A protein surface made mostly of β-strands and loops poses a double problem of recognition. Exposed backbone amides and polar side chains give up water when a partner arrives and need new hydrogen bonds in return, while aromatic and aliphatic groups need a close nonpolar fit. The surface here belongs to an FG-GAP repeat-containing protein from Profundicola chukchiensis, and its partner is a 94-residue minibinder.

Target sequence: MILRFFLLTLFIFGINNLSAQTSLEAQNRILKQFNHLIPTSASFASWTMYEGDINGDKKKDYIFSYILSNKHNRSSHAGSGVILVTKGKSNKFSLLGHIPSSNKNIYAFNAFSKNILHLSEYDAASNYQKVKRQLKYQLKGGKFVRL

Starting binder: MKFKIYDSGGSDEPSQEFVRRLRAILEEAESSLSDEETVERILELMREVAREHPELPLYIMLGQVKQMLAGNPELKRRFEKAVGERGIARYLRE

Here is the predicted structure of the unmutated complex.
């Protein structure tokens, strides 16, 4: 009786650990694979990863929305951006598009529908409290084109 | 919306703690909180974390909130209105 409960507990614990490990591994792979897309003076400070399917092809695609700090001064915002990836060969991700902020404003992802990426841009001068503008980008040929 | 949140993270313990507590509020909000209550809970979390971890920059907390509200445009709009009306830096010092 006690052994049966112990085995059930181990099974449930093992399933939960595998799921958490798989999620963390995917995040770590994306961070590592795409670290070259950000300035060498910056590092990823925080991020949100969204899962979806661009074209209904049953492949999982990810939107990786990130905020950067200066490596030497974490109080200093170093930009933000959005990376769109799809699962490639050998558990690697293929880059579909990248939109870095160009003036240290924060880009916040809103939606992706019908190949259109919707972002909000927040002004650095307002300490990122005011929306400066809404942005739309269309994914064409592996690149985001501003609409 | 074709994309939904898969996971969120931060590079240090304070930002990871903030994300975890923010996720818990948003999960509760799905069935138990009005949008107004949810905004108040998020703002109070920001005050608590700012007190507990003064080294965590405001732009990181604000960015994490805006990112994690992407799938809920009405809640995002209400949060942005509340932040603008209060002057978030002053509110966090209260």
């Amino acid at each position: 009786m006690i052994l049966r409960f112990f085995l059930l507990t181990l099974f449930i614990f093992g399933i939960n650990n595998l799921s958490a490990q798989t999620s963390l591994e995917a995040q770590n792979r994306i961070l590592k694979q795409f670290n070259h897309l950000i300035p060498t003076s910056a590092s990823f400070a925080s991020w949100t990863m969204y899962e979806g399917d661009i074209n209904g092809d049953k492949k999982k695609d990810y939107i990786f929305s990130y905020i950067l700090s200066n490596k030497h001064n974490r109080s200093s915002h170093a930009g933000s951006g959005v990376i769109l990836v799809t699962k490639g060969k050998s558990n690697k991700f293929s880059l579909l598009g990248h939109i870095p902020s160009s003036n240290k404003n924060i880009y916040a992802f809103n939606a992706f529908s019908k190949n259109i990426l919707h972002l909000s841009e927040y002004d650095a001068a307002s300490n990122y409290q005011k929306v400066k503008r809404q942005l739309k980008y269309q994914l064409k040929g592996g690149k985001f084109v501003r609409l | 919306m074709k994309f939904k949140i898969y996971d969120s993270g931060g590079s240090d313990e304070p930002s990871q703690e903030f994300v975890r507590r923010l996720r818990a509020i948003l999960e509760e909000a799905e069935s138990s909180l009005s949008d107004e209550e949810t905004v108040e809970r998020i703002l109070e979390l920001m005050r608590e974390v700012a007190r507990e971890h003064p080294e965590l920059p405001l732009y990181i907390m604000l960015g994490q909130v805006k990112q994690m509200l992407a799938g809920n445009p009405e809640l995002k709009r209400r949060f942005e209105k509340a932040v603008g009306e209060r002057g978030i830096a002053r509110y966090l010092r209260e």

All structures and effects described here come from computational prediction, and none has been confirmed by experiment.

At the outset, the binder's first strand pairs with the target strand running from W47 to E51, while its third helix lies across the neighboring sheet and loops. Each mutant is compared with the parent, the best design so far. Substitutions are always in the binder, and target residues are identified as such.

For Q67N+K76R, predicted affinity goes up. In the third helix, Q67 hydrogen-bonds to target S65 and, through its backbone, to target Y50. The shorter N67 still bonds to both, adds a side-chain bond to that tyrosine and reaches the backbone of target F109. In the fourth helix, R76 retains the lysine's bond to target N110 and also engages the F109 backbone. A richer polar network plausibly explains the gain, though the credit cannot be divided. This mutant becomes the parent.

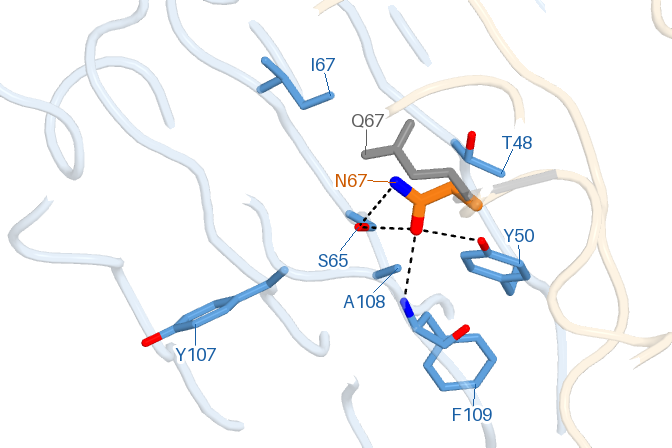
Q67N near target Y50, S65 and F109, with the old side chain gray, the new one orange and target residues blue. In every panel, a dashed line is a polar contact in that particular model; the text goes by what most predictions agree on, which may be fewer bonds.

With M1I+D7N+G10T, the modelled complex seems more loosely bound. D7, in the first strand, hydrogen-bonds to target S23 and Q27, whereas the uncharged N7 keeps only its backbone pairing with target M49. I1 moves from target D53 to F109 and A111, and T10 meets target S46. The lost polar bonds may outweigh these new contacts.

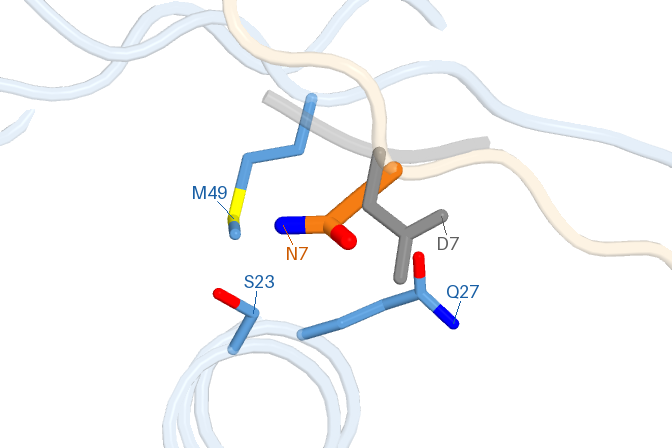
D7N beside target S23, Q27 and M49.

The verdict on Y59F+R76L is that predicted binding worsens greatly. Y59, in the third helix, lies against target I67, S76, H77 and Y128 and hydrogen-bonds to target S69 and the R74 backbone. Phenylalanine preserves most of the packing but, lacking the hydroxyl, neither bond. L76 likewise cannot bond to target F109 or N110. Stripping polar groups from two separate sites probably accounts for the size of the loss.

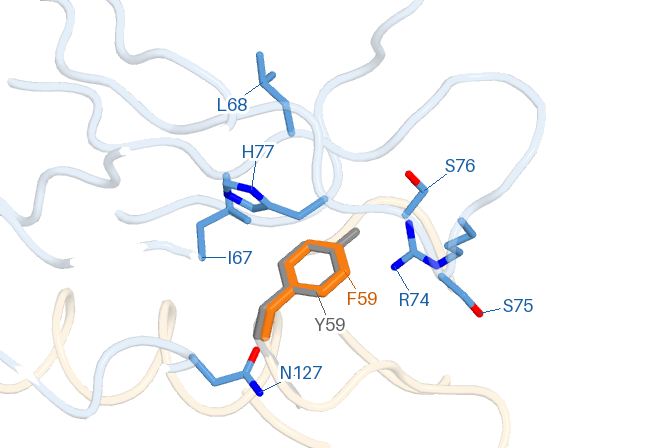
Y59F among target I67, R74, S75, S76 and H77.

The I5W+D12N mutant is expected to bind about as strongly as the parent. I5 rests against target T48 and Y50, which the bulkier tryptophan only grazes, and N12 gives up a loop salt bridge to target R74. Neither interaction appears essential, perhaps because exposed ion pairs compete with water and the strand is also held by its backbone. The parent is retained.

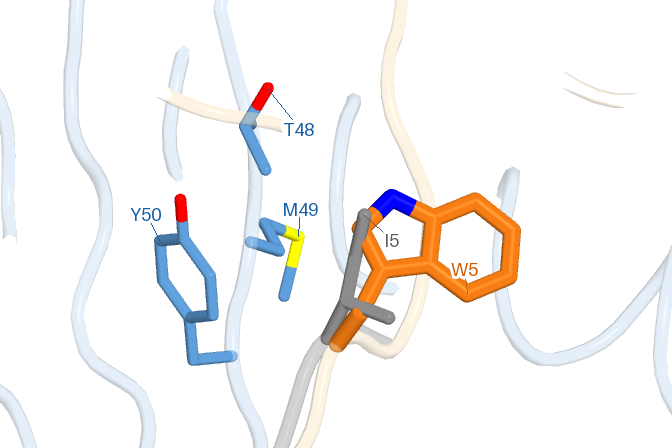
I5W alongside target T48, M49 and Y50.

Introduced into this binder, K2E+S11Q+A89I is a neutral change for predicted binding. In the loop after the first strand, Q11 trades the serine's hydrogen bond to target R74 for one to target S43 and keeps the backbone pairing with target A45. Positions 2 and 89 remain at the fringe of the interface. An even exchange would explain the result, and nothing is carried forward.

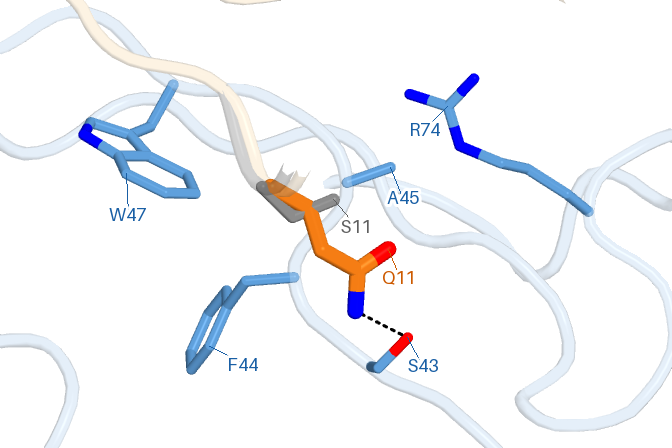
S11Q near target S43, F44, A45 and R74.

The F3M+S8E change hurts computed binding. F3, just before the first strand, occupies a largely hydrophobic pocket that includes target Y50, I54, Y62, I63, L84, F109 and F112. Methionine here reaches only target Y50, I54 and I63. Meanwhile E8 loses the serine's hydrogen bond to target T48 and finds no steady replacement. Either the emptier pocket or the unpaired carboxylate could be responsible.

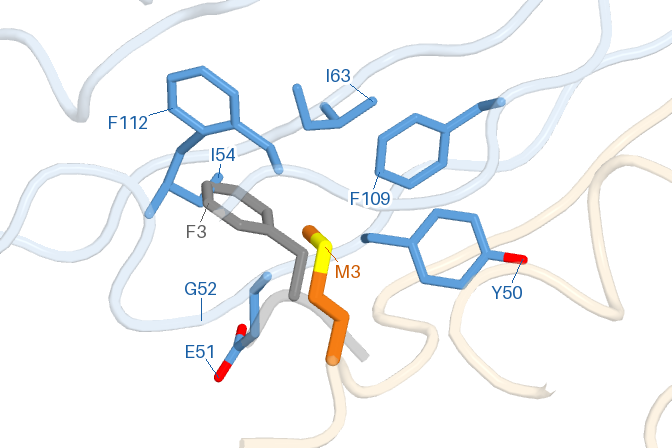
F3M among target Y50, I54, I63, F109 and F112.

For Y6G+P57Q+R76Q, predicted affinity goes down. Y6 pairs with the backbone of target M49 and lies against target Y50, E51 and Y62. Glycine loses both the pairing and the packing, consistent with its poor ability to hold a strand in shape. Q76 also lets go of target F109 and N110, and the contact Q57 makes with target S75 apparently cannot compensate.

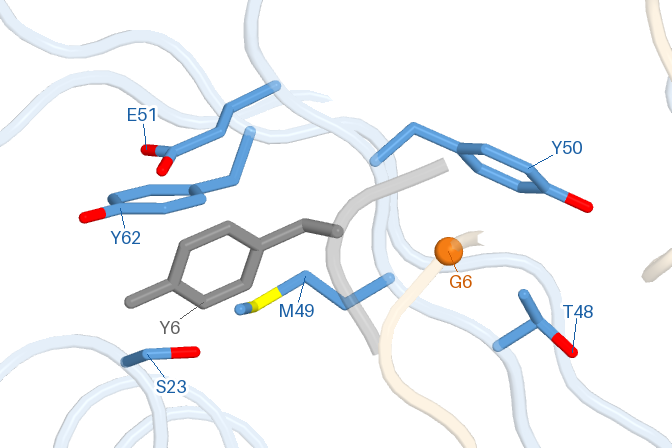
Y6G next to target M49, Y50, E51 and Y62.

With S8F+Y59H+G63D, the modelled complex seems far more loosely bound. H59 touches only target S75, abandoning the tyrosine's packing and hydrogen bonds. F8 contacts target T48 but cannot bond to it. D63 gains a hydrogen bond to target S46, yet sets a charge against the nonpolar target I67, where glycine takes almost no room. Each substitution carries a plausible penalty.

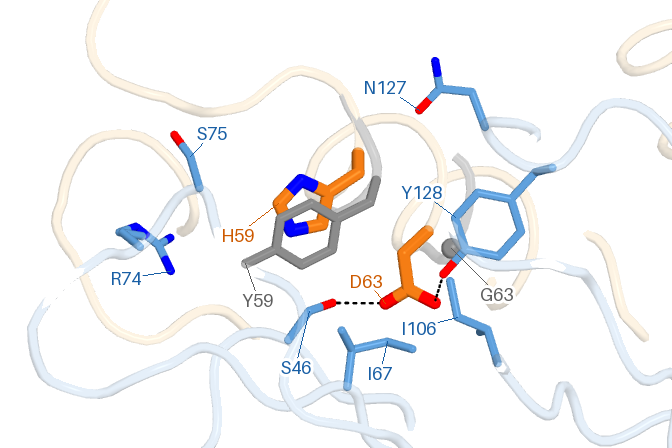
Y59H and G63D near target S46, I67, S75 and Y128.

The verdict on Y6V+I60V+Q64L is that predicted binding improves. V6 loses contact with target Y62 but preserves the backbone pairing with target M49, and its β-branched side chain suits a strand. In the third helix, V60 draws back from target A45, while L64 replaces the glutamine's hydrogen bonds to target S46, W47 and T48 with packing against S46. The contacts alone do not explain the gain, although leucine may be cheaper to bury than an amide. This mutant becomes the parent.

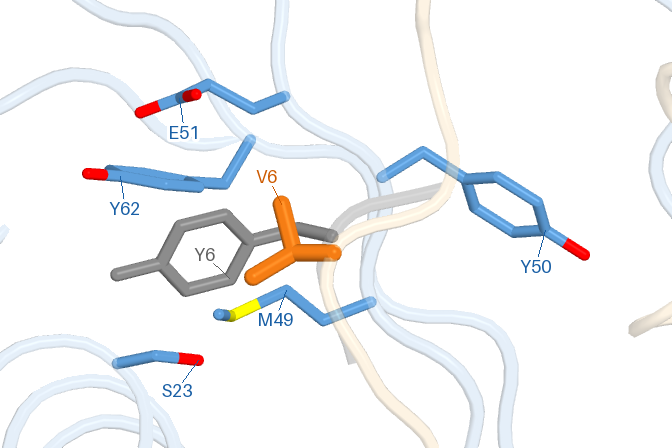
Y6V beside target M49, Y50, E51 and Y62.

The A70P+E80P+G87A mutant is expected to bind less strongly. A70, in the loop after the third helix, fits against target Y50 and F109, and E80, in the fourth helix, hydrogen-bonds to target Y122. Neither proline keeps a steady contact, and A87 loses the glycine's faint touch on target Q129. Proline lacks an amide hydrogen, so it may also distort the helix at position 80.

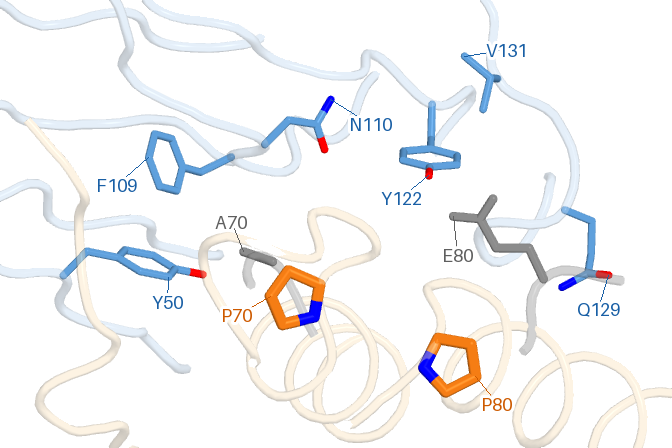
A70P and E80P with target Y50, F109, N110 and Y122.

Introduced into this binder, L62F+L64H+I88T is a large setback for predicted binding. I88, in the fifth helix, rests against target Q129 and bonds to it through the backbone, and the smaller, polar threonine loses both interactions. F62 gives up the leucine's contact with target Y128, while H64 still meets target S46 but with a more polar group. A loosened hold on this target loop may contribute.

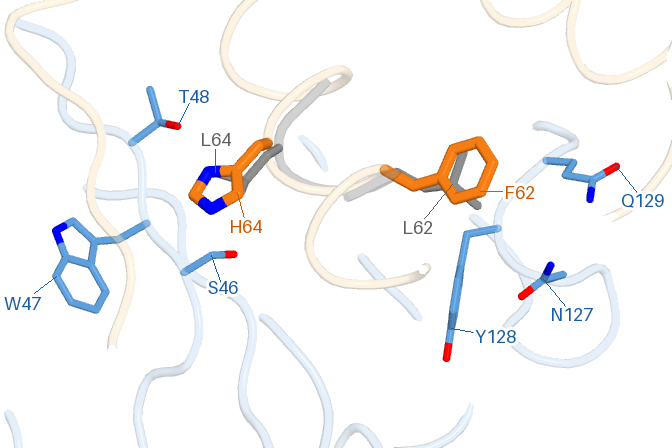
L64H and L62F near target S46, N127, Y128 and Q129.

The F3W+A70L change hurts computed binding. W3 keeps nearly all the phenylalanine's neighbors, losing target L84 and adding a hydrogen bond to the backbone of target F112. L70 extends the alanine's contacts to target N110. These contacts offer no clear reason for the decline, but both side chains adjoin target Y50 and F109, and enlarging them together may crowd that patch.

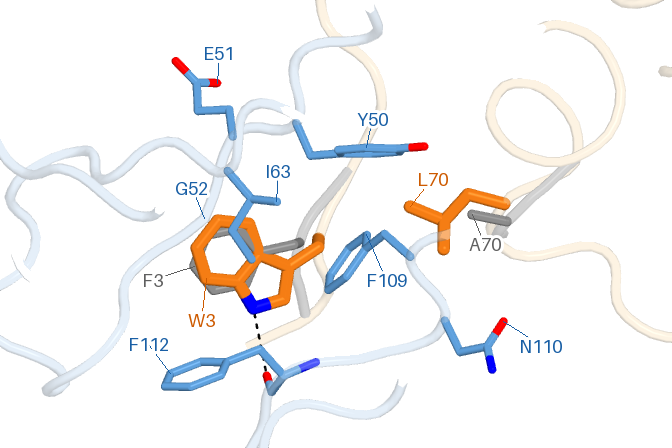
F3W and A70L around target Y50, I63, F109, N110 and F112.

For F3M+L62F+K66Y, predicted affinity stays about level. This time M3 fills more of the pocket, reaching target F109 as well as Y50, I54 and I63. F62 lies against target Y128 and Q129, and Y66 reproduces the lysine's packing with target Y122 and its bond to the Y128 backbone. F3M and L62F can thus be tolerated, which casts suspicion on their companions in the earlier mutants, unless Y66 compensates here. The parent stands.

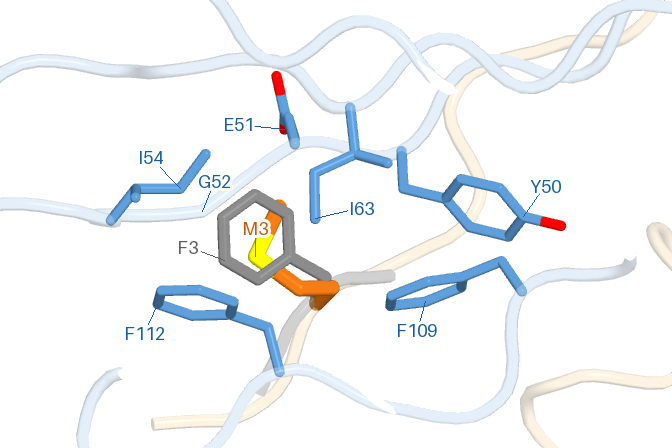
F3M with target Y50, G52, I54, I63 and F109.

With K4M+Y59N+V83I, the modelled complex seems more loosely bound. N59 hydrogen-bonds to target H77 and still touches target Y128, but loses the tyrosine's contact with target I67 and its bonds to target S69, R74 and S76. M4 loses the backbone pairing with target E51, while I83 meets target Q129 just as valine does. The short reach of asparagine and a frayed strand are both plausible causes.

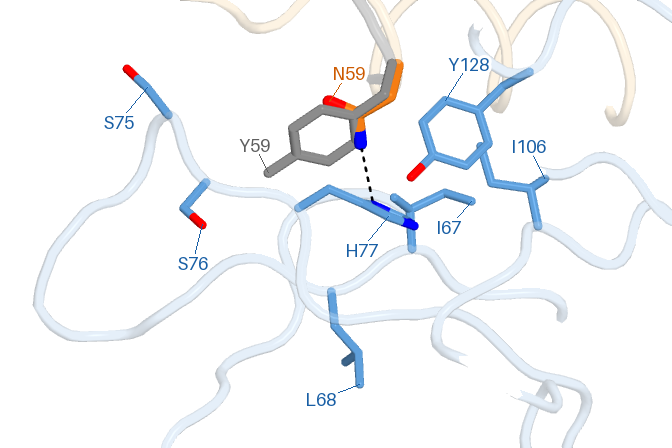
Y59N among target I67, S76, H77 and Y128.

The verdict on P57E+K66W+E80M is that predicted binding holds steady. W66 spreads over target A108, Y122 and Y128 and bonds to the backbone of target F109 instead of Y128. M80 surrenders the glutamate's bond to target Y122 but engages target Y128 and Q129, and E57 adds contact with target R74. Gains and losses appear to cancel, so the E80 bond seems replaceable. The parent is kept.

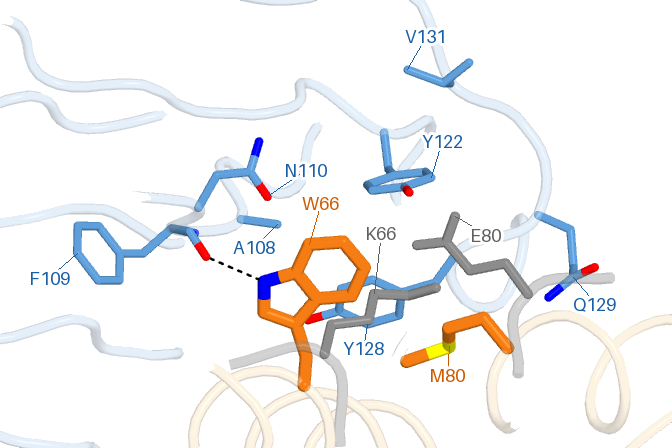
K66W and E80M near target A108, F109, Y122, Y128 and Q129.

The I5V+M68L mutant is expected to bind about as strongly as the parent. V5 meets target T48 and Y50 as isoleucine does, and L68, like methionine, hardly reaches them. These conservative substitutions leave the interface much as it is, and neither is adopted.

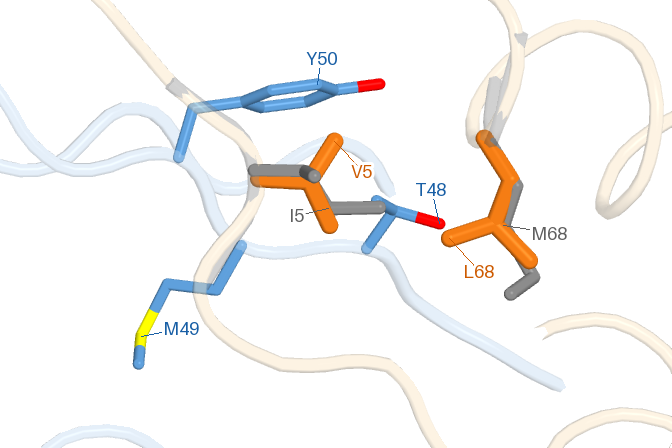
I5V and M68L beside target T48, M49 and Y50.

Introduced into this binder, P57D+Y59K is a setback for predicted binding. D57 touches target S75 as proline does. K59 lies along target H77, I106 and Y128 but makes none of the tyrosine's hydrogen bonds. A flexible, charged chain is probably a poor stand-in for a rigid ring that holds a hydroxyl in position.

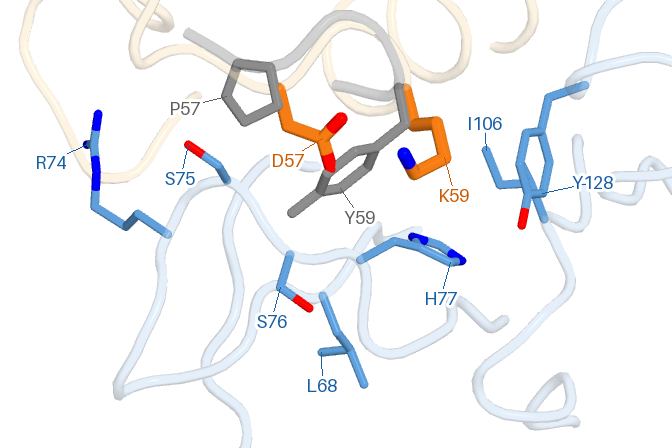
Y59K and P57D near target R74, S75, H77, I106 and Y128.

The S11W+E80L+I88A change hurts computed binding severely. W11 keeps the backbone pairing with target A45 and adds contact with target R74. L80 lies against target Y122 and Y128 without the glutamate's hydrogen bond, and A88 loses its hold on target Q129. Since methionine at position 80 is tolerated in another mutant, and both mutants that shrink I88 fare very poorly, position 88 is the leading suspect, though it is never changed alone.

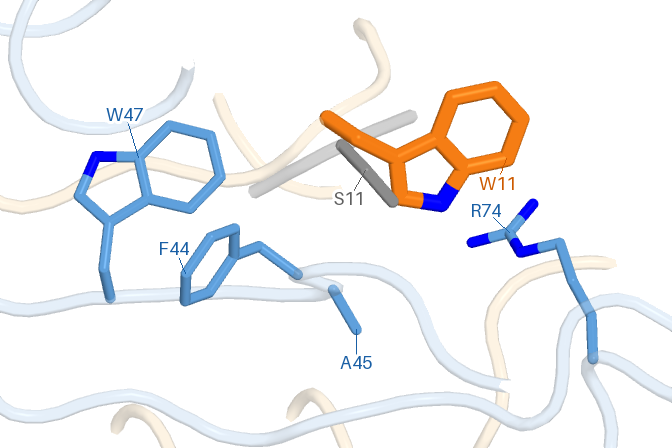
S11W beside target F44, A45, W47 and R74.

The best design overall is the last parent, which carries Y6V+I60V+Q64L+Q67N+K76R. It is predicted to bind better than the starting design, with a confidently modelled interface.

Final binder: MKFKIVDSGGSDEPSQEFVRRLRAILEEAESSLSDEETVERILELMREVAREHPELPLYVMLGLVKNMLAGNPELRRRFEKAVGERGIARYLRE

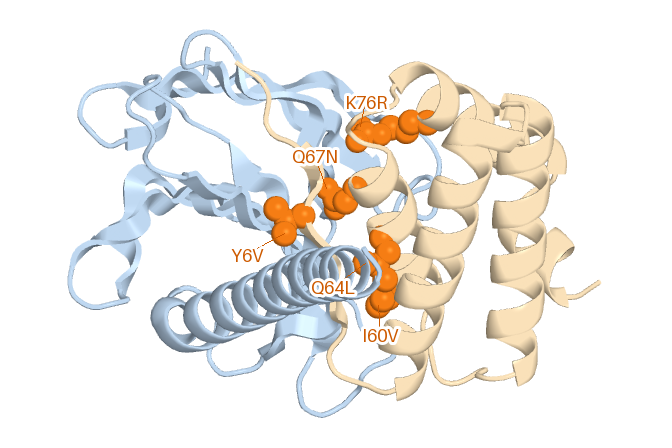
The whole final complex, with the target pale blue, the binder pale orange and side chains that differ from the start as orange spheres.

Because every mutant combines substitutions, the preferences of individual positions remain inferences. The predictions favor a binder whose first strand stays paired with target W47, M49 and E51, with valine rather than glycine at position 6 and a small hydroxyl group at position 8 for target T48. They favor phenylalanine at position 3 in the hydrophobic pocket, although methionine can serve, and a compact alanine at position 70 next to target Y50 and F109. At position 59 they favor tyrosine, whose ring and hydroxyl together engage the target region from I67 to H77, and every mutant that replaces it is predicted to bind less well.

The predictions also favor N67 and R76 as polar partners for target Y50, S65, F109 and N110, leucine at position 64 over target S46, and a full-sized isoleucine at position 88 against target Q129. Binder positions 5, 12 and 66 appear permissive. They argue against removing the hydrogen-bonding groups at binder positions 59 and 76, shrinking position 88, placing proline at 70 and 80, burying a charge at 63, or enlarging 3 and 70 together.